A tyrosine stands on a short helical stretch of the Holliday junction ATP-dependent DNA helicase RuvB from Eubacteriales, with hydrophobic and acidic neighbours. How should a 94-residue minibinder meet this surface?

Target, possibly a single domain: MEIDRLGLDSIDRLILRSMIKNYNGGPVGLETIAAAIGEEAVTIEDVYEPYLMQVGFLSRTPRGRTVTPAGYAHLGIKMPGQQQFDM

Starting binder: SYEEFVRRSRELFLRLLSRLPALAEYSDVLKEIFEKALEKAEEEITPEVDREIKRELKRKGFKEGSVPYYLAYFLIKNSIKRVGRELKEERERQ

Predicted complex (target, then binder):
């Protein structure tokens, strides 16, 4: 059975990309993420967030949700502060 | 009441499922597993009910550890768990 890859990247990637683009990878609250991507908070909190935490791309902190280094790597995006200045 | 728990759990399950296009083609199977789990839940997810959800997903062809497996597992588990918690909280505030 080959149902582990089809179509599942779009919503997951949307969440992670929005957090990186708009909130520097977090910390950011659930309701803010929901508003940014146009999804119900309960769908994120009950299904997508537990999944993203299970696979190690998202973490909860006392101040909100953050994208992990693994989440950045999964998307191929440099974490803040990894750029080098031309010298 | 038990009837309210069942009704609200079904409503939440169907609402969440409608937001998960990756699971749309499995809706009949997922409804079957959900109903079996709901029947055994007493407003909470016991370890026995949790194990049954996982067992039934595997029996129906979901590969353990896959993305569809986790999405289906959290959909079923948390639609029941949230409603059970909400109803207990509502009774304690009366």
């Amino acid at each position: 059975m080959e149902i582990d890859r089809l179509g599942l990247d779009s919503i997951d990637r949307l969440i992670l990309r929005s957090m990186i683009k708009n909130y520097n990878g977090g910390p950011v609250g659930l309701e803010t993420i929901a508003a940014a991507i146009g999804e119900e908070a309960v769908t994120i909190e009950d299904v997508y967030e537990p999944y993203l935490m299970q696979v190690g791309f998202l973490s909860r902190t006392p101040r909100g949700r953050t994208v992990t280094p693994a989440g950045y790597a999964h998307l191929g995006i440099k974490m803040p502060g990894q750029q080098q200045f031309d010298m | 009441s038990y009837e309210e728990f069942v009704r609200r759990s079904r409503e939440l399950f169907l609402r969440l499922l409608s937001r998960l296009p990756a699971l749309a083609e499995y809706s009949d199977v997922l409804k079957e597993i959900f109903e079996k789990a709901l029947e055994k839940a007493e407003e909470e997810i016991t370890p026995e009910v949790d194990r049954e959800i996982k067992r039934e997903l595997k029996r129906k062809g979901f590969k353990e550890g896959s993305v569809p497996y986790y999405l289906a597992y959290f959909l079923i588990k948390n639609s029941i768990k949230r409603v059970g918690r909400e109803l207990k909280e509502e009774r304690e505030r009366q």

All structures and binding changes here are computed by a model, and none is measured.

That tyrosine is the target's Tyr51. The binder's helix 4 lies against it, while helix 1 reaches the target's Glu39, Glu40, Val42 and Thr43. Each variant alters the binder and is compared with the current lead, initially the starting design.

## Position 75

Leu75, in helix 4, only grazes the target's Val47. How would p.Leu75Ile change predicted engagement?

Result: Predicted engagement weakens. Ile75 and the binder's Leu16 both now pack against Val47, so the contacts do not explain the loss.

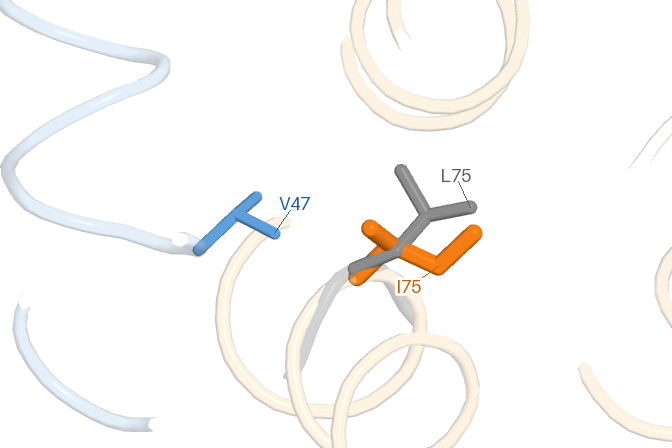
p.Leu75Ile beside target Val47, with the old side chain gray, the new one orange and the target blue. Here and below, any dashes link polar atoms that lie close in one sampled model; the discussion ignores those that don't recur across predictions.

## Position 70

Tyr70, in helix 4, rests on the target's Tyr51 and Gln54. Does p.Tyr70His make a stronger partner?

Result: No, a weaker one is predicted. His70 keeps Tyr51 but loses Gln54; a more polar ring probably covers this patch less well.

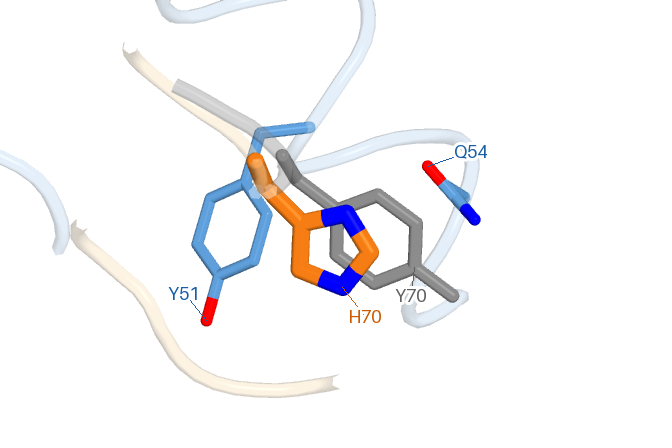
p.Tyr70His with target Tyr51 and Gln54.

## Positions 16 and 70

Leu16, in helix 1, touches the target's Val42 and Thr43, and Tyr70 its Tyr51 and Gln54. What is the effect of p.Leu16Ile/p.Tyr70Leu?

Result: Highly favourable: predicted binding improves greatly, and this becomes the current lead. Both residues keep the same partners. They may fit more snugly, but neither can be credited alone.

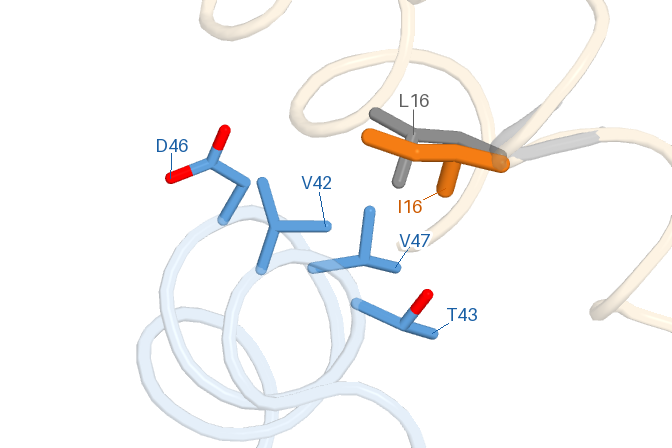
p.Leu16Ile with target Val42, Thr43, Asp46 and Val47.

## Position 20

Leu20, in a loop, lies against the target's Val47 and Tyr48. Does p.Leu20Phe damage binding?

Result: It doesn't; predicted binding holds about steady. Phe20 keeps both partners and adds the target's Thr43, suggesting room for a ring but little reward.

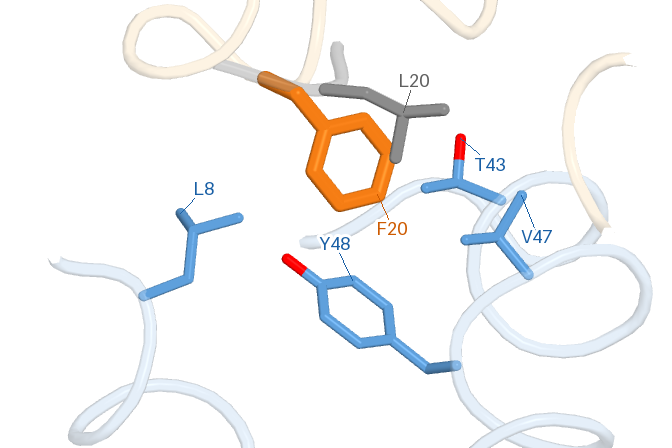
p.Leu20Phe with target Thr43, Val47 and Tyr48.

## Positions 16 and 20

Ile16 covers the target's Val42 and Thr43, and Leu20 its Val47 and Tyr48. Is p.Ile16Val/p.Leu20Gln predicted to bind more strongly?

Result: No, it appears to bind far more weakly. Val16 only brushes Thr43 and Val47, Gln20 hydrogen-bonds to Tyr48, and the binder shifts. One hydrogen bond probably cannot repay the hydrophobic packing lost across both positions.

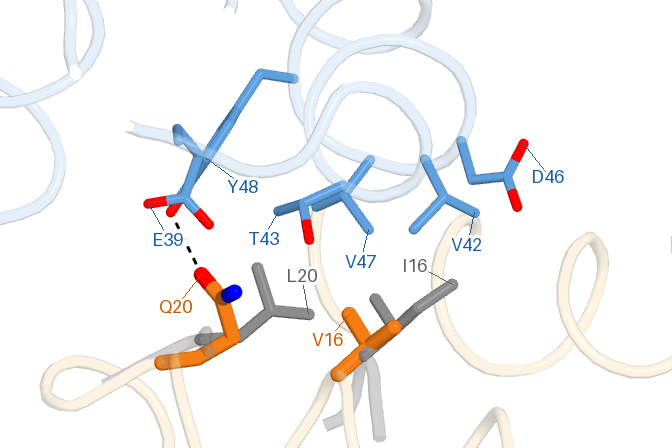
p.Ile16Val/p.Leu20Gln with target Val42, Thr43, Val47 and Tyr48.

## Positions 74 and 78

In helix 4, Phe74 meets the target's Pro50, Tyr51 and Gln54, while Asn78 touches its Asp46 and hydrogen-bonds to that residue's backbone. How would p.Phe74Leu/p.Asn78Glu change engagement?

Result: Predicted engagement weakens sharply, and the model cannot place the binder reliably. Losing the ring, bringing a negative charge near Asp46, or both could be responsible.

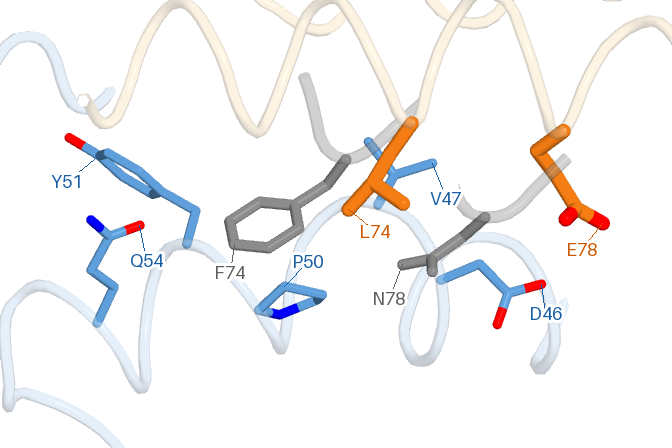
p.Phe74Leu/p.Asn78Glu with target Asp46, Pro50, Tyr51 and Gln54.

## Position 67

Val67, in helix 4, touches the target's Tyr51. Does p.Val67Lys offer a stronger partner?

Result: Yes, a stronger one is predicted, and it becomes the current lead. Lys67 keeps Tyr51 and forms a salt bridge with the target's Asp12. Its long chain likely does two jobs, packing along the ring and delivering a positive charge.

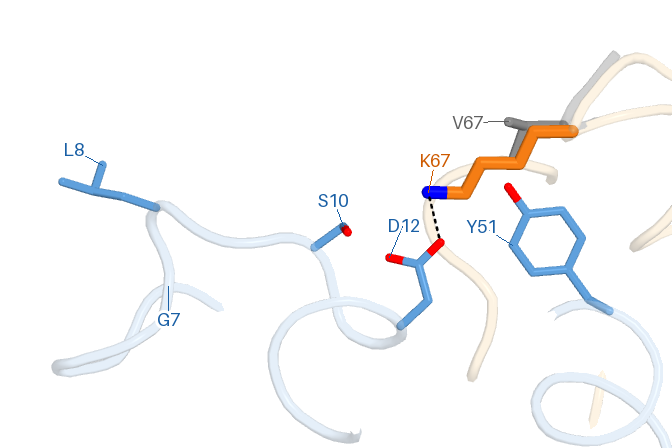
p.Val67Lys with target Asp12 and Tyr51.

## Position 82

Arg82, in helix 4, packs against the target's Val42 and makes salt bridges with its Glu45 and Asp46. How should we characterise p.Arg82Tyr?

Result: Very unfavourable: predicted binding suffers badly. Tyr82 merely rests on Asp46, as the binder's Ile16 now does too. An uncharged ring apparently cannot replace two salt bridges.

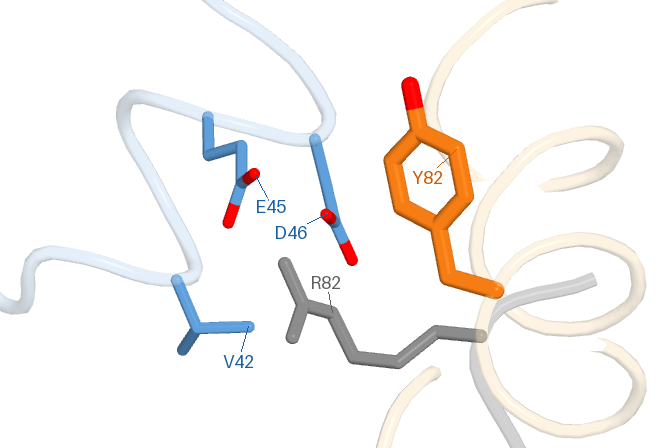
p.Arg82Tyr with target Val42, Glu45 and Asp46.

## Position 82 again

Arg82 still pairs with the target's Glu45 and Asp46. Does p.Arg82Asn damage binding?

Result: It does; predicted binding suffers. Asn82 hydrogen-bonds to Asp46, which may explain why it costs less than tyrosine. Both replacements point to the value of arginine's charge and reach.

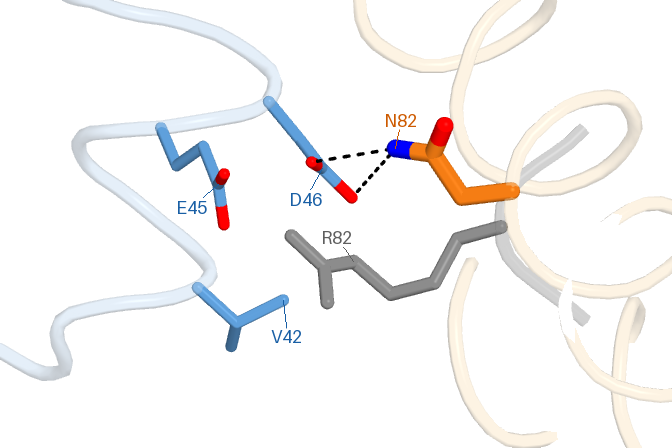
p.Arg82Asn with target Val42, Glu45 and Asp46.

## Position 16

Ile16 sits on the target's Val42 and Thr43. Is p.Ile16His predicted to bind more strongly?

Result: No, it appears comparable. His16 also reaches the target's Asp46 and Val47, and hydrogen-bonds to Thr43 and Asp46. The cost of stripping water from polar groups may cancel the gain.

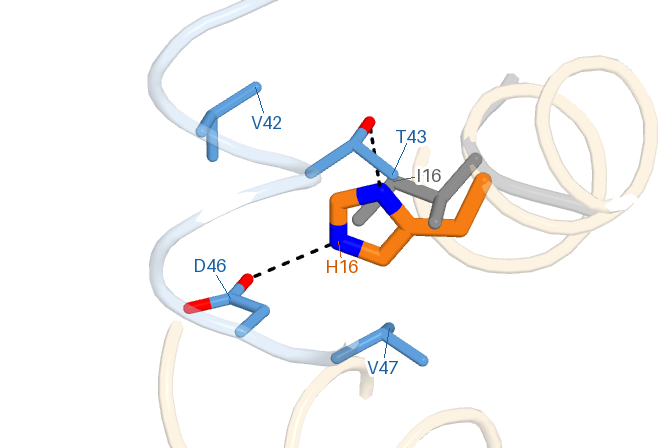
p.Ile16His with target Val42, Thr43, Asp46 and Val47.

## Positions 20 and 78

Leu20 contacts the target's Val47 and Tyr48, and Asn78 bonds to its Asp46 backbone. How would p.Leu20Arg/p.Asn78His change engagement?

Result: Predicted engagement falls steeply, with no trustworthy arrangement of the complex. A charge on a hydrophobic patch and a disrupted backbone bond are both plausible causes.

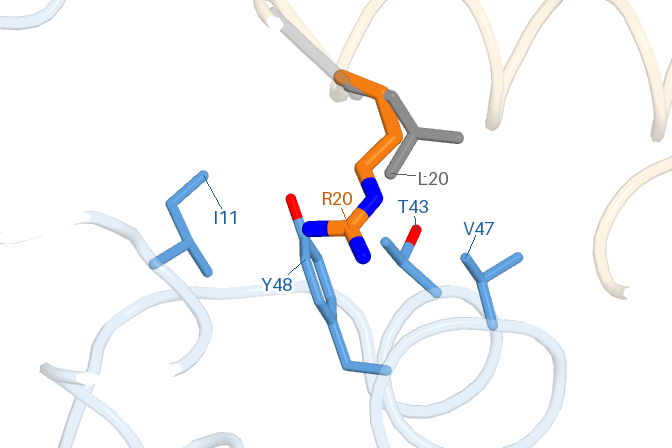
p.Leu20Arg, overlaid on the earlier design's pose, with target Val47 and Tyr48.

## Position 67 again

Lys67 pairs with the target's Asp12 and leans on its Tyr51. Does p.Lys67Arg give a stronger partner?

Result: No, an equivalent one is predicted. Arg67 preserves both interactions, so either long, positive side chain seems to serve.

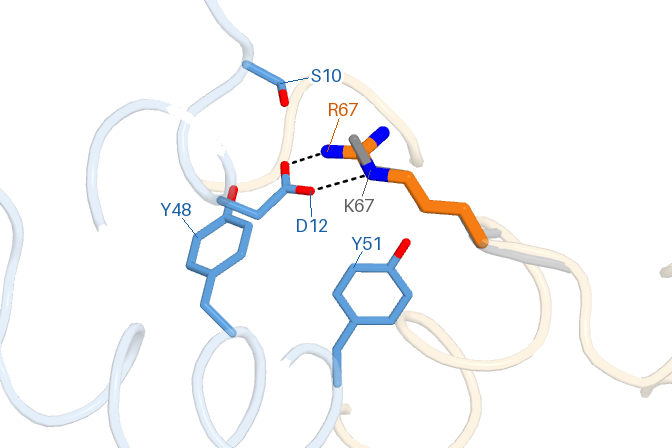
p.Lys67Arg with target Asp12 and Tyr51.

## Position 16 again

Ile16 packs against the target's Val42 and Thr43. What is the effect of p.Ile16Phe?

Result: Neutral: predicted binding is essentially unaltered. Phe16 spreads onto the target's Asp46 and Val47, while the binder's Leu71 loses Val47. The ring may be redistributing packing more than improving it.

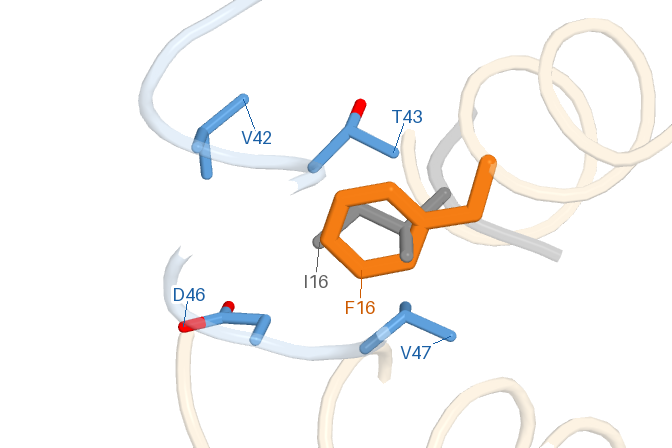
p.Ile16Phe with target Val42, Thr43, Asp46 and Val47.

## Position 67 revisited

Lys67 links the target's Asp12 and Tyr51. Does p.Lys67Trp damage binding?

Result: It does; predicted binding suffers greatly. Trp67 touches the target's Ile3, Gly7, Leu8 and Tyr51 but gives up the salt bridge. The lost charge, perhaps with awkward bulk, seems to outweigh the wider contact.

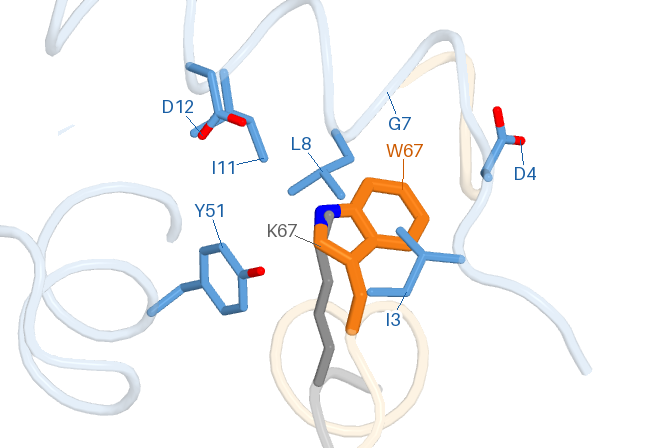
p.Lys67Trp with target Ile3, Gly7, Leu8, Asp12 and Tyr51.

## Positions 67 and 68

Lys67 engages the target's Asp12 and Tyr51; its helix 4 neighbour Pro68 has no lasting contact. Is p.Lys67Arg/p.Pro68Asn predicted to bind more strongly?

Result: No, it appears comparable. Arg67 keeps both partners and Asn68 finds none, so the proline seems dispensable here.

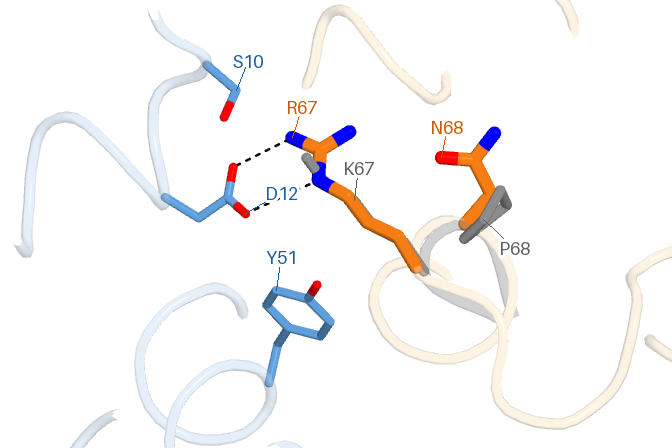
p.Lys67Arg/p.Pro68Asn with target Ser10, Asp12 and Tyr51.

## Positions 20 and 71

Leu20 and helix 4's Leu71 share the target's Val47 and Tyr48, with Leu71 also touching its Tyr51. How would p.Leu20Met/p.Leu71Trp change engagement?

Result: Predicted engagement is roughly unchanged. These contacts survive, and Trp71 adds the target's Leu6 and Asp12. Keeping both positions hydrophobic probably preserves the packing, with no net benefit from the extra size.

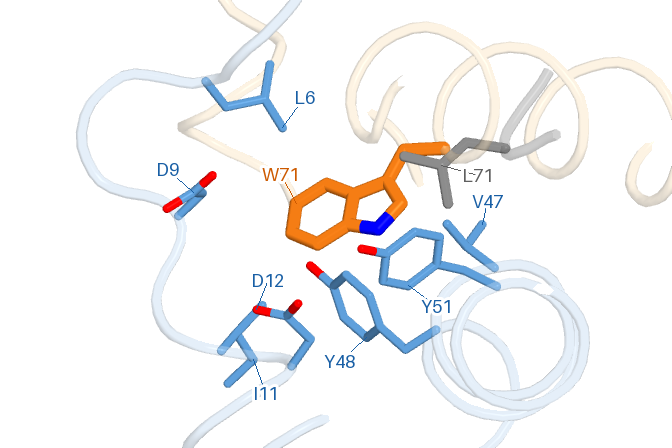
p.Leu71Trp with target Leu6, Asp12, Val47, Tyr48 and Tyr51.

## Positions 16 and 74

Ile16 meets the target's Val42 and Thr43, and Phe74 its Pro50, Tyr51 and Gln54. Does p.Ile16Tyr/p.Phe74Ala make a stronger partner?

Result: No, a much weaker one is predicted. Tyr16 adds the target's Val47 and a hydrogen bond to its Asp46. Ala74 touches Val47 and Pro50 but loses Tyr51 and Gln54. Since position 16 tolerates other rings, alanine is the likelier cause, though it is not tested alone.

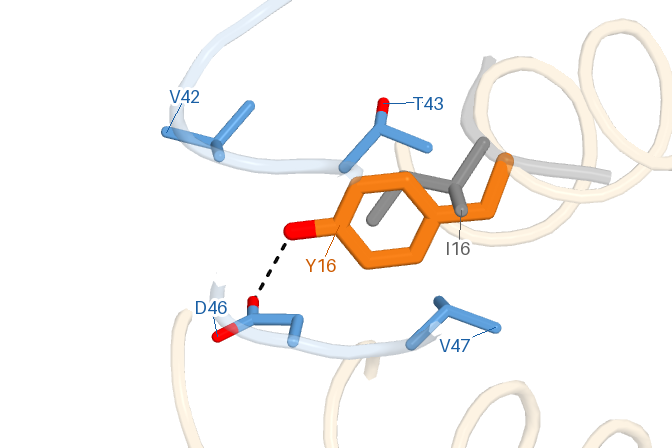
p.Ile16Tyr with target Val42, Thr43, Asp46 and Val47.

## Positions 69 and 75

In helix 4, Tyr69 makes no persistent target contact, and Leu75 skims the target's Val47. How should we characterise p.Tyr69Phe/p.Leu75Met?

Result: Neutral: predicted binding stays about the same. Phe69 and Met75 remain just as peripheral, which likely explains the tolerance.

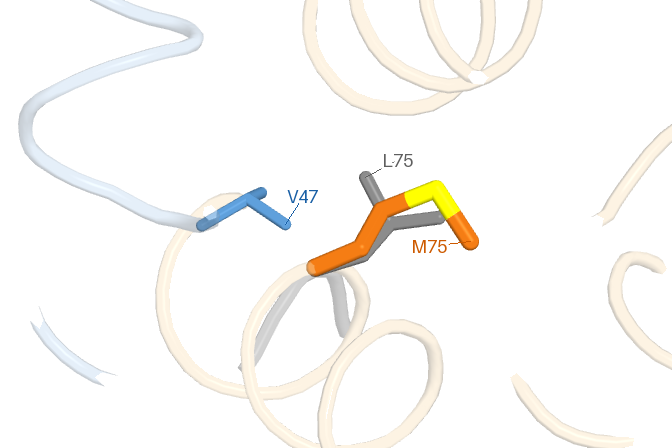
p.Leu75Met with target Val47.

## What does this target want?

The best design carries p.Leu16Ile/p.Val67Lys/p.Tyr70Leu and is predicted to bind far better than the start, with a confidently modelled interface.

Final binder: SYEEFVRRSRELFLRILSRLPALAEYSDVLKEIFEKALEKAEEEITPEVDREIKRELKRKGFKEGSKPYLLAYFLIKNSIKRVGRELKEERERQ

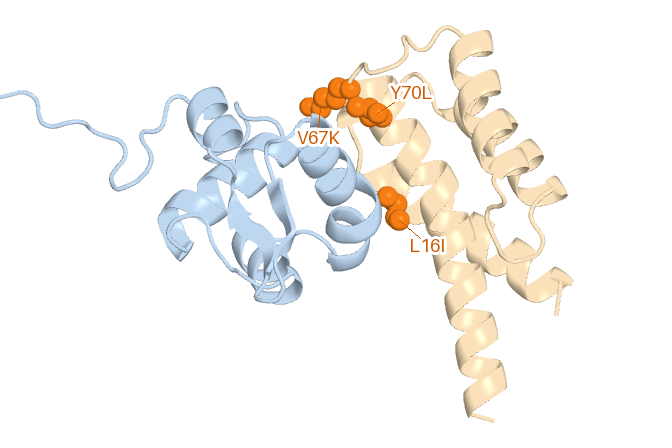
The final complex, target pale blue and binder pale orange, with side chains that differ from the start as orange spheres.

The predictions favour a hydrophobic centre flanked by positive charges. Binder Leu20, Leu70, Leu71 and Phe74 cover the target's Val47, Tyr48, Pro50, Tyr51 and Gln54. Over the target's Val42 and Thr43, binder position 16 accepts isoleucine, histidine or phenylalanine.

At the edges, they favour binder Lys67 or Arg67 for the target's Asp12, and binder Arg82 for its Glu45 and Asp46. Binder Arg15 and Arg19 pair with the target's Glu40 and Glu39, though neither is varied.

They argue against removing the charge at binder position 67 or 82, and against His70 or Ile75. More tentatively, because the evidence comes from paired substitutions, they disfavour making position 20 polar, shrinking Phe74 or replacing Asn78 with its bond to the target's backbone. Added bulk brings no predicted gain when it merely touches more of the target.